Scientist: The target is a Clostridium dimeric dUTPase of the all-alpha NTP pyrophosphatase (MazG) superfamily.

Target sequence: MHIAKLFEIESKSDNKLFIDNSLSEYKIIARKHVQLHIALSDLASETKCYQYWIGKQKKLNADAILDKYIYCLKHIISLGLYNSYNDIDEIEIEPSEYCLSDQFLNLYIDINDLVISPSKDHFITLIEDYLSLGISLGFTEELITDSFSNCKKQLAL

Starting nanobody, numbered sequentially: EVQLVESGGGLVQPGGSLRLSCTASGMTGRPVIMGWYRQAPGNQRELAATILAPDVTNYADSVKGRFTISRDKNTVYLQMNSLKPEDTAVYYCHLEYYTAPEGLLQYWGQGTQVTVSS

The predicted pose of the binder on its target:
């Protein structure tokens, strides 16, 4: 996947929230990571992958899954831009061998690794695993790219 | 064009087993959600089972513990065990597939007959 295209789209977004300039850079980064955890958890919630109990039938909503997948991806790309990890051109997406619940657990680990030890290598691991999740959900590279381009949700950069 | 090809229906004795399969073709990607619905004569079509991922499945209460849905890429299976006369219906393959720019589309198979009779 041409990840450089996603960085370009997000960097040119002109519908941005105002940043509270009284916050330190450390506090801004911390809140970006909290938002990323929330966005990933919202996606996990739509997949129902957390349910280990027998309950009433719940209808899955593929539109909501895609919307929350793209929203979380925008947070990941925005974080990469903020930390200047945007010199990545292309990422090869490999299908995951894990079920959805294990993929989400690995993604929480990837986010926390990036918090504890900020690096381009940890960012690459995060985005590789996140794109592999997209394949597991039935999303093609073309669908992900087109949906990312058409998403009008506002982020603070 | 998306096409769904169902197989595995037939006549079976009460307590018997059948395995339905449905293969989807004509897509550039994979379906997001696949499943099986059923319709008995004079009734409305009802959900039997759906699958998003191996660890995310959903069943109608009437089939829980007897039916098992599984998926391998663009093929969905329904293993039906301990079949009852009440399971007699036409079983329809169903999928939800995302396309750009059309968004989420639903596709239905032509149906396969399952008859549970002594």
């Amino acid at each position: 996947m041409h990840i450089a295209k996603l960085f370009e789209i997000e960097s040119k977004s002109d519908n941005k929230l105002f940043i509270d300039n009284s916050l330190s850079e450390y506090k801004i980064i911390a809140r970006k990571h909290v938002q990323l955890h929330i966005a990933l958890s919202d996606l996990a919630s739509e997949t129902k992958c957390y349910q280990y109990w027998i309950g009433k039938q719940k209808k899955l909503n593929a539109d909501a899954i895609l919307d929350k997948y793209i929203y979380c991806l925008k947070h990941i790309i925005s974080l990469g831009l903020y930390n200047s990890y945007n010199d990545i051109d292309e990422i090869e997406i490999e299908p995951s061998e894990y079920c959805l619940s294990d993929q989400f657990l690995n993604l929480y680990i990837d986010i926390n690794d990036l918090v504890i030890s900020p690096s381009k290598d940890h960012f690459i691991t995060l985005i590789e695993d996140y794109l592999s999740l997209g394949i597991s959900l039935g999303f093609t590279e073309e669908l992900i790219t087109d949906s990312f381009s058409n998403c009008k949700k506002q982020l603070a950069l | 064009e998306v096409q769904l090809v169902e197989s595995g229906g037939g006549l079976v004795q009460p307590g018997g087993s059948l395995r339905l399969s449905c293969t989807a073709s004509g897509m550039t990607g994979r379906p997001v959600i696949m499943g099986w619905y059923r319709q008995a004569p004079g009734n409305q079509r009802e959900l039997a089972a759906t699958i998003l991922a191996p660890d995310v499945t959903n069943y109608a209460d009437s089939v829980k513990g007897r039916f098992t849905i599984s998926r391998d890429k663009n093929t969905v299976y329904l293993q039906m065990n301990s079949l009852k006369p009440e399971d007699t219906a036409v079983y329809y393959c169903h999928l939800e597939y995302y396309t750009a720019p059309e968004g989420l589309l639903q596709y239905w198979g032509q149906g396969t007959q399952v008859t549970v009779s002594s």

Colleague: Every structure and outcome here is a computed prediction, not a laboratory measurement.

Scientist: The first round mutates binder Ala53 to Pro in CDR2, where alanine touches target Leu100. Is binding predicted to be tighter?

Colleague: No, far less tight, and no reliable pose emerges. Proline may force an unsuitable bend on the loop. The starting design remains our template, the best so far.

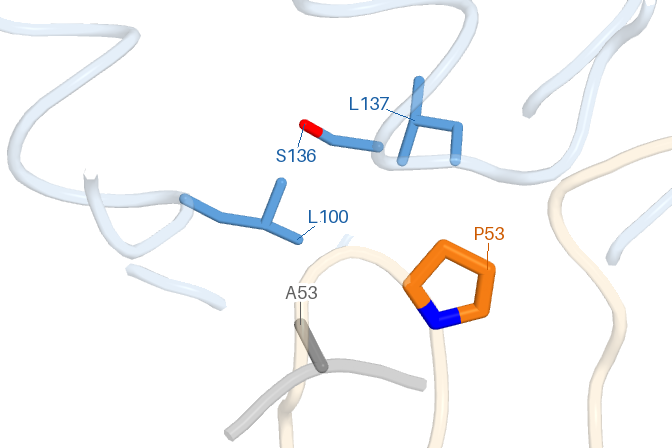
Ala53 to Pro near target Leu100 and Leu137, with the old side chain gray, the new orange and target residues blue. Only one of the repeated predictions is pictured each time, with dashes for its possible hydrogen bonds; the description keeps to bonds found in a majority of the models.

Scientist: Binder Asn58, in CDR2, touches target Gln57 and hydrogen-bonds to Lys58's backbone. Is Asn58 to Phe a stronger binder?

Colleague: No, it is predicted to be about equivalent, so the template stays. Phenylalanine keeps the Gln57 contact without the hydrogen bond. Binder Arg30 also loses its bond to target Ile135, while binder Tyr37 gains one to target Lys59, perhaps compensating.

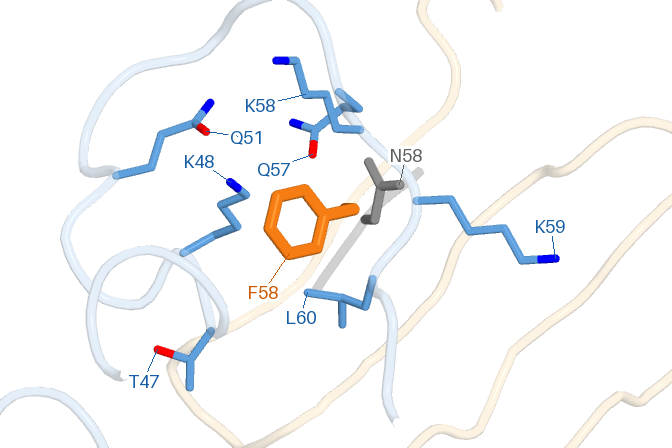
Asn58 to Phe beside target Gln57, Lys58 and Lys59.

Scientist: Binder Leu52, in CDR2, rests against target Thr47, Leu60 and Leu100. What does Leu52 to Trp do?

Colleague: It reduces predicted binding and leaves the pose uncertain. This largely hydrophobic patch may suit leucine's shape better than a broad, rigid ring.

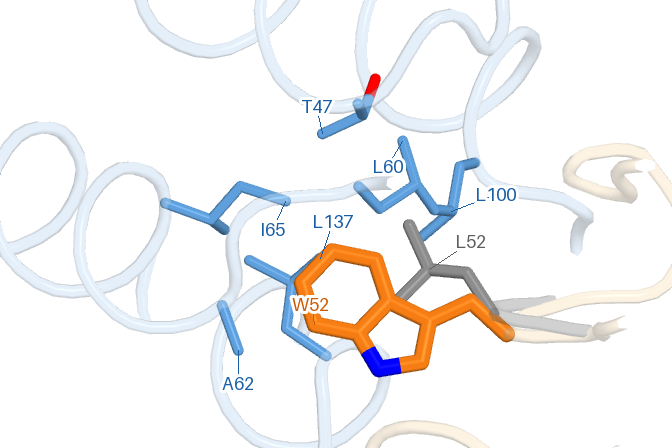
Leu52 to Trp near target Thr47, Leu60 and Leu100.

Scientist: Could Val56 to Ile with Leu104 to Pro tighten the hold? The CDR2 valine touches target Cys49 and Leu60, and the CDR3 leucine touches target Ala62 and Asp63.

Colleague: No, the modelled hold is much looser, with no dependable pose. Proline could distort CDR3, or isoleucine could crowd its neighbors; the pair can't be separated.

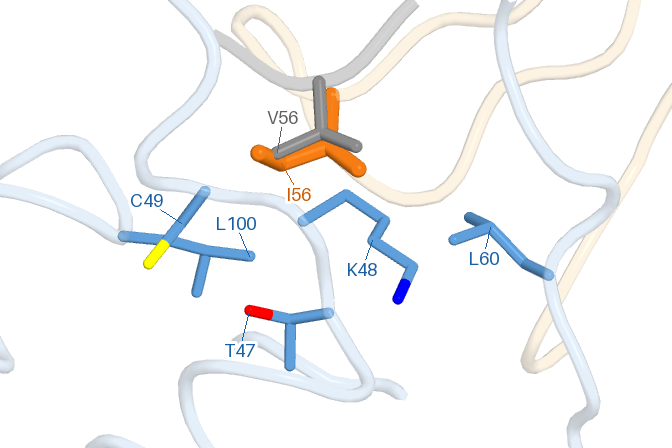
Val56 to Ile near target Cys49 and Leu60.

Scientist: In CDR1, binder Val32 touches target Ala62 and Phe139. In CDR2, Asp55 touches target Cys99 and Leu100, hydrogen-bonding to Leu100's backbone and to Ser101. Is Val32 to Ile with Asp55 to Met harmful or helpful?

Colleague: Very harmful in the prediction, which finds no convincing pose. Methionine cannot reproduce aspartate's hydrogen bonding, a plausible cause, though neither mutation is isolated.

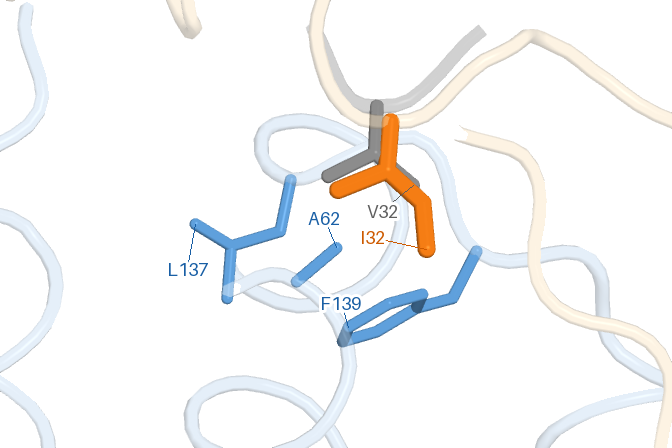
Val32 to Ile near target Ala62 and Phe139.

Scientist: Next come Tyr59 to Gly in CDR2, and Tyr98 to Phe and Ala100 to Gly in CDR3. Tyr59 grazes target Gln57, and Ala100 touches target Asp146. Tyr98 contacts target Ala62, Asp63, Leu66 and Leu143, hydrogen-bonding to Asp63. Does the variant bind more tightly?

Colleague: Yes, it is predicted to, and becomes the template. Phe98 trades target Asp63 for Phe139, Gly100 makes no lasting contact, and Gly59 stays marginal. A ring without a hydroxyl may suit those hydrophobic neighbors, but the credit belongs to the set.

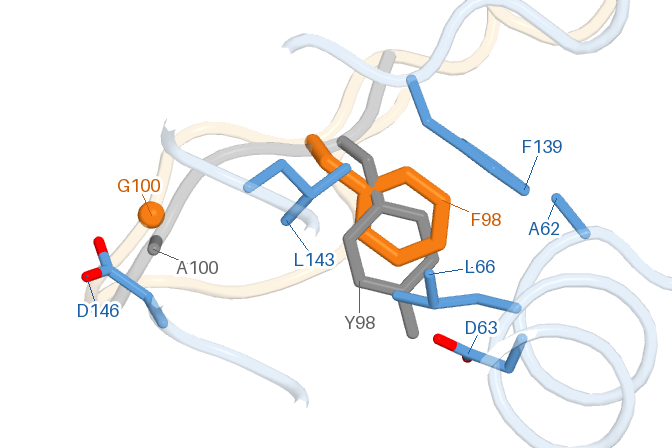
Tyr98 to Phe and Ala100 to Gly near target Leu66, Phe139, Leu143 and Asp146.

Scientist: Binder Phe98 now sits among target Ala62, Leu66, Phe139 and Leu143. Is Phe98 to Trp stronger?

Colleague: No, it is modelled as weaker. Tryptophan swaps Ala62 for Asp63, and binder Leu52 loses a contact with target Ile65. The larger ring may shift how the binder sits.

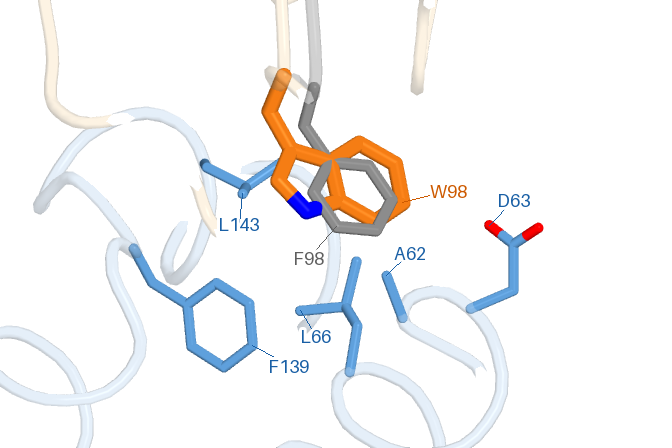
Phe98 to Trp among target Asp63, Leu66, Phe139 and Leu143.

Scientist: Binder Gly59 only brushes target Gln57. What follows from reverting Gly59 to Tyr?

Colleague: Enhanced predicted binding, and a new template. Tyrosine also only brushes Gln57, so contacts don't explain it; it may support the nanobody's fold. The earlier gain therefore seems to come from one or both CDR3 mutations.

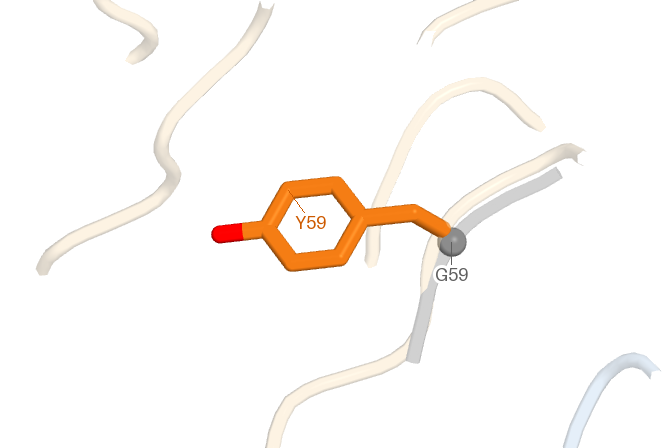
Gly59 to Tyr, with no target residue close enough to draw.

Scientist: Binder Gly29, in CDR1, lies just within reach of target Thr140. Could Gly29 to Ala give a tighter hold?

Colleague: No, the expected hold stays similar, and we keep glycine. Alanine skims target Gly138 and Thr140, probably too peripherally for a methyl group to matter.

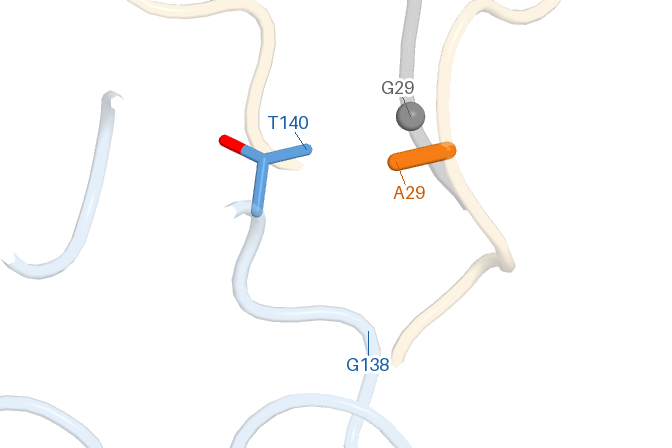
Gly29 to Ala near target Gly138 and Thr140.

Scientist: Binder Leu52 currently touches target Thr47, Leu60, Leu100 and Leu137. Is Leu52 to Gly helpful or harmful?

Colleague: Severely harmful by prediction, with no trustworthy pose. Removing the side chain presumably leaves that patch unfilled. Together with tryptophan, this suggests a need for intermediate size.

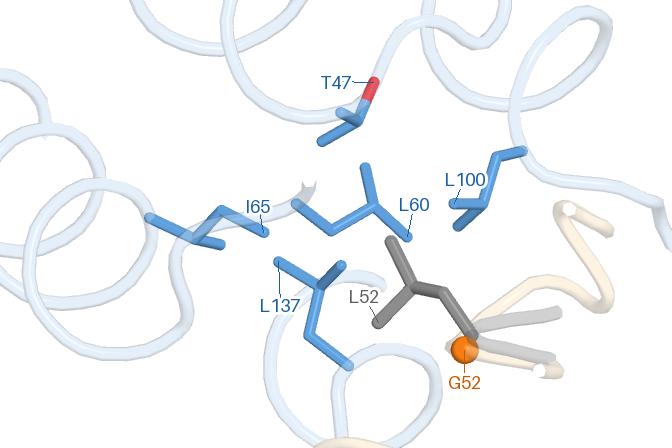
Leu52 to Gly near target Thr47, Leu60, Leu100 and Leu137.

Scientist: Binder Thr57, in CDR2, hardly reaches target Lys58. Does Thr57 to Pro bind more tightly?

Colleague: Yes, the prediction is tighter, and it becomes the template. The proline ring makes no persistent contact, but its neighbors rearrange. Binder Leu52 gains target Ile65, Ala53 moves from target Leu100 to Leu137, and Pro54 picks up Leu100 as Leu52 and Asp55 stop packing there. Proline may stiffen CDR2 in a favorable shape.

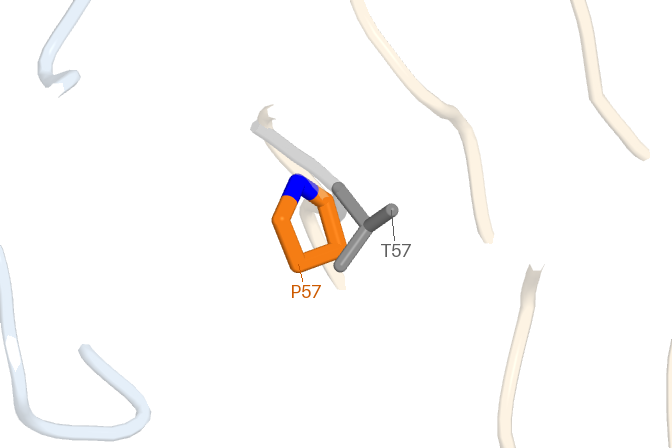
Thr57 to Pro, with no target residue close enough to draw.

Scientist: Binder Val32 touches target Ala62 and Phe139, while Gly100 has no stable partner. Is Val32 to Ile with Gly100 to Ala stronger?

Colleague: Yes, predicted stronger, and both carry forward. Ile32 adds target Ile65, and Ala100 meets target Glu142. Either small addition could improve packing. This also casts suspicion on Met55 in the earlier pairing with Ile32, although the template has changed since.

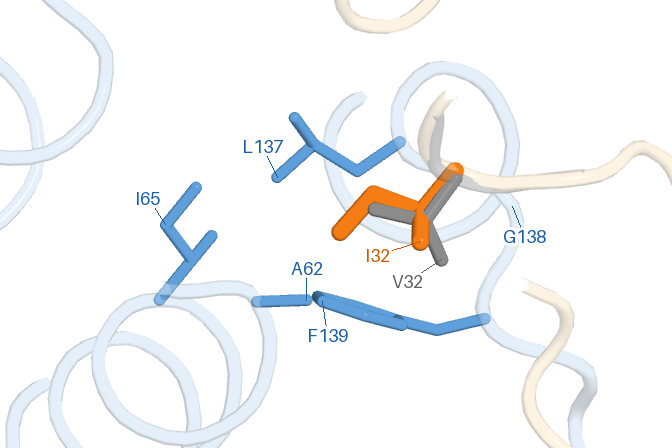
Val32 to Ile near target Ala62, Ile65 and Phe139.

Scientist: Binder Pro54, in CDR2, lies against target Leu100 and Ser136. What is the consequence of Pro54 to Trp?

Colleague: Reduced binding in the model. Tryptophan reaches target Thr47, Cys49, Ile65, Leu100 and Leu137, and hydrogen-bonds to Thr47's backbone. But binder Leu52 loses Thr47 and Ile65, and Ile32 loses target Phe139. The ring seems to displace useful neighbors.

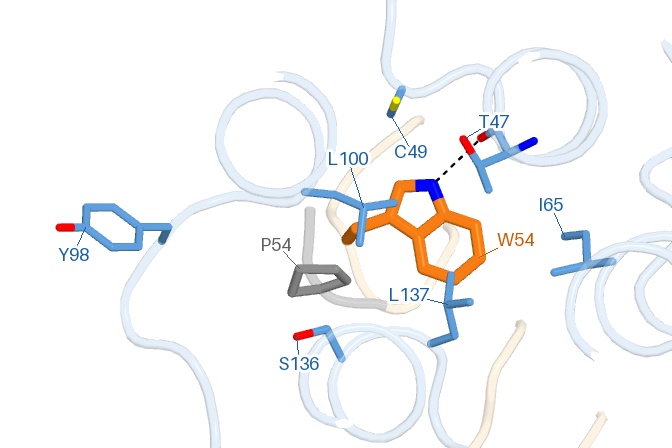
Pro54 to Trp among target Thr47, Cys49, Ile65 and Leu100.

Scientist: Could Leu52 to Val, Asp55 to Ser and Tyr59 to Arg tighten the hold? Leu52 touches target Thr47 and Ile65. Asp55 touches target Cys99 and bonds to Leu100's backbone, while Tyr59 grazes target Ile54 and Gln57.

Colleague: No, the predicted hold is far looser. Val52 shifts to target Leu60 and Leu100, and neither Ser55 nor Arg59 keeps a contact. The shorter side chains at 52 and 55 may fall short of their old partners, but any of the three could contribute.

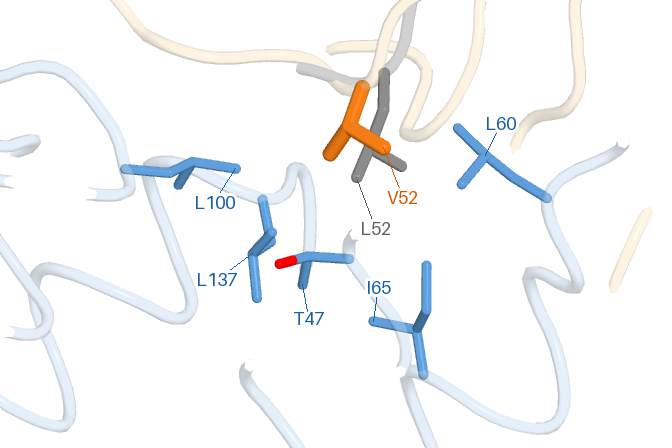
Leu52 to Val near target Thr47, Leu60, Ile65 and Leu100.

Scientist: Binder Arg30, in CDR1, touches target Gly138; Leu52 touches target Thr47 and Ile65; Ala53 touches target Leu137. Are Arg30 to Ile, Leu52 to Gln and Ala53 to Phe together harmful or helpful?

Colleague: Strongly harmful, the prediction suggests, and the pose is unresolved. Glutamine brings polarity to a hydrophobic patch and phenylalanine may not fit, but no single culprit is established.

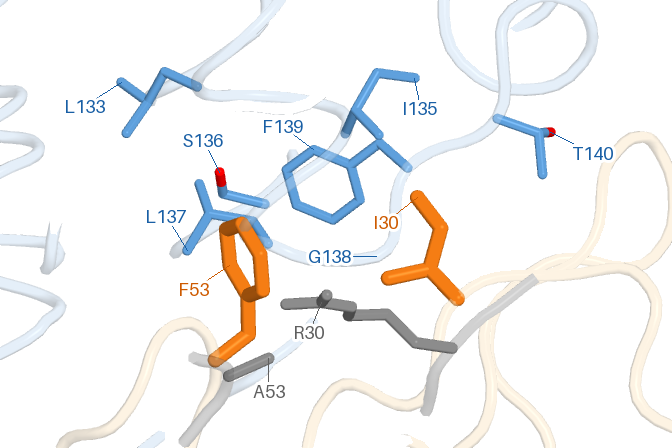
Ala53 to Phe and Arg30 to Ile near target Leu137 and Gly138.

Scientist: Binder Ile32 contacts target Ala62, Ile65 and Phe139, and Ala100 contacts target Glu142. Does Ile32 to Trp with Ala100 to Met bind more tightly?

Colleague: No, it is expected to bind less tightly. Trp32 adds target Leu137, and Met100 moves to target Leu143 and Asp146. Binder Leu52 again loses target Thr47 and Ile65, so the combined bulk may unseat CDR2.

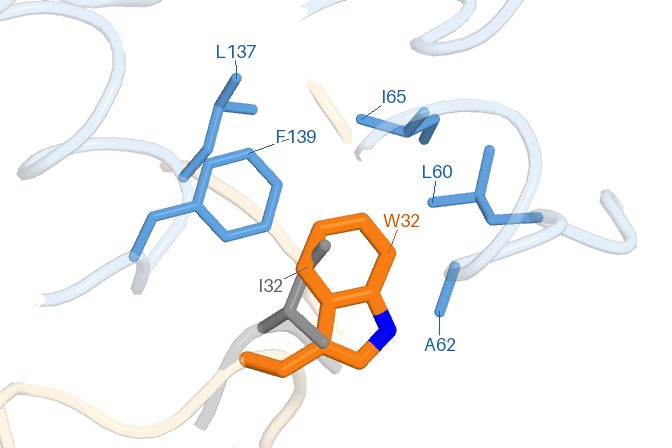
Ile32 to Trp near target Ala62, Ile65, Leu137 and Phe139.

Scientist: Is Leu52 to Met with Asp55 to Glu and Asn58 to His stronger? Leu52 touches target Thr47 and Ile65, Asp55 holds target Cys99 and Leu100's backbone, and Asn58 bonds to target Lys58's backbone.

Colleague: No, much weaker as modelled. Met52 trades target Ile65 for Leu60 and Leu137, Glu55 keeps the backbone bond, and His58 bonds to target Gln57 instead. Binder Arg30 and Ala53 lose their contacts. Even modest substitutions, combined, may upset the loop's fit.

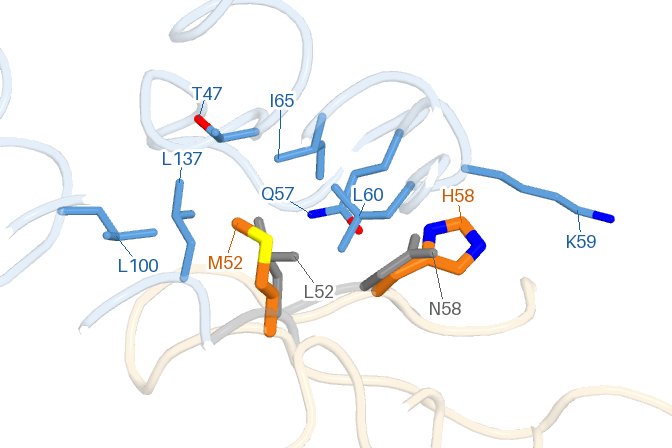
Leu52 to Met and Asn58 to His near target Thr47, Gln57, Leu60 and Leu137.

Scientist: Which design is best overall?

Colleague: The template carrying Val32 to Ile, Thr57 to Pro and Tyr98 to Phe. It has a confident modelled interface and is predicted to bind far better than the start.

Final sequence: EVQLVESGGGLVQPGGSLRLSCTASGMTGRPIIMGWYRQAPGNQRELAATILAPDVPNYADSVKGRFTISRDKNTVYLQMNSLKPEDTAVYYCHLEYFTAPEGLLQYWGQGTQVTVSS

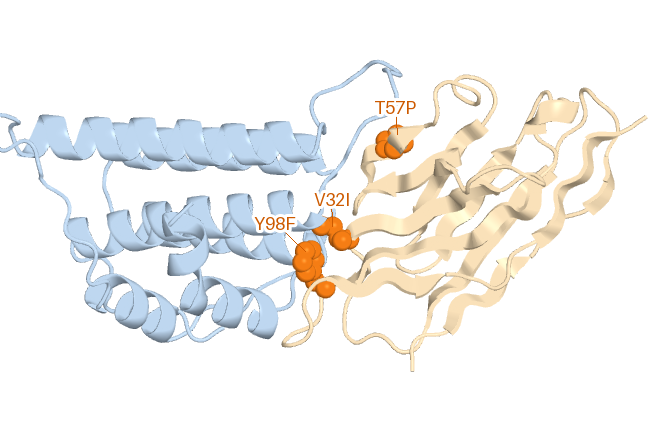
The final complex, with the target pale blue, the binder pale orange and side chains differing from the start as orange spheres.

Scientist: What does this target want from a binder?

Colleague: The predictions favor closely fitted hydrophobic side chains: binder Phe98 against target Leu66, Phe139 and Leu143, Leu52 against target Thr47 and Ile65, and Ile32 against target Ala62, Ile65 and Phe139, though Ile32's benefit is never isolated. In CDR2, they favor small Ala53, prolines at 54 and 57, Tyr59, and Asp55 bonding to target Leu100's backbone. Binder positions 29 and 58 tolerate the single mutations tried.

They disfavor tryptophan at binder positions 52, 54 and 98, proline at 53 and glycine at 52. Every variant replacing Leu52 or Asp55 fares worse, although Asp55 only changes alongside other residues. Extra bulk is best avoided where it costs the neighbors their contacts.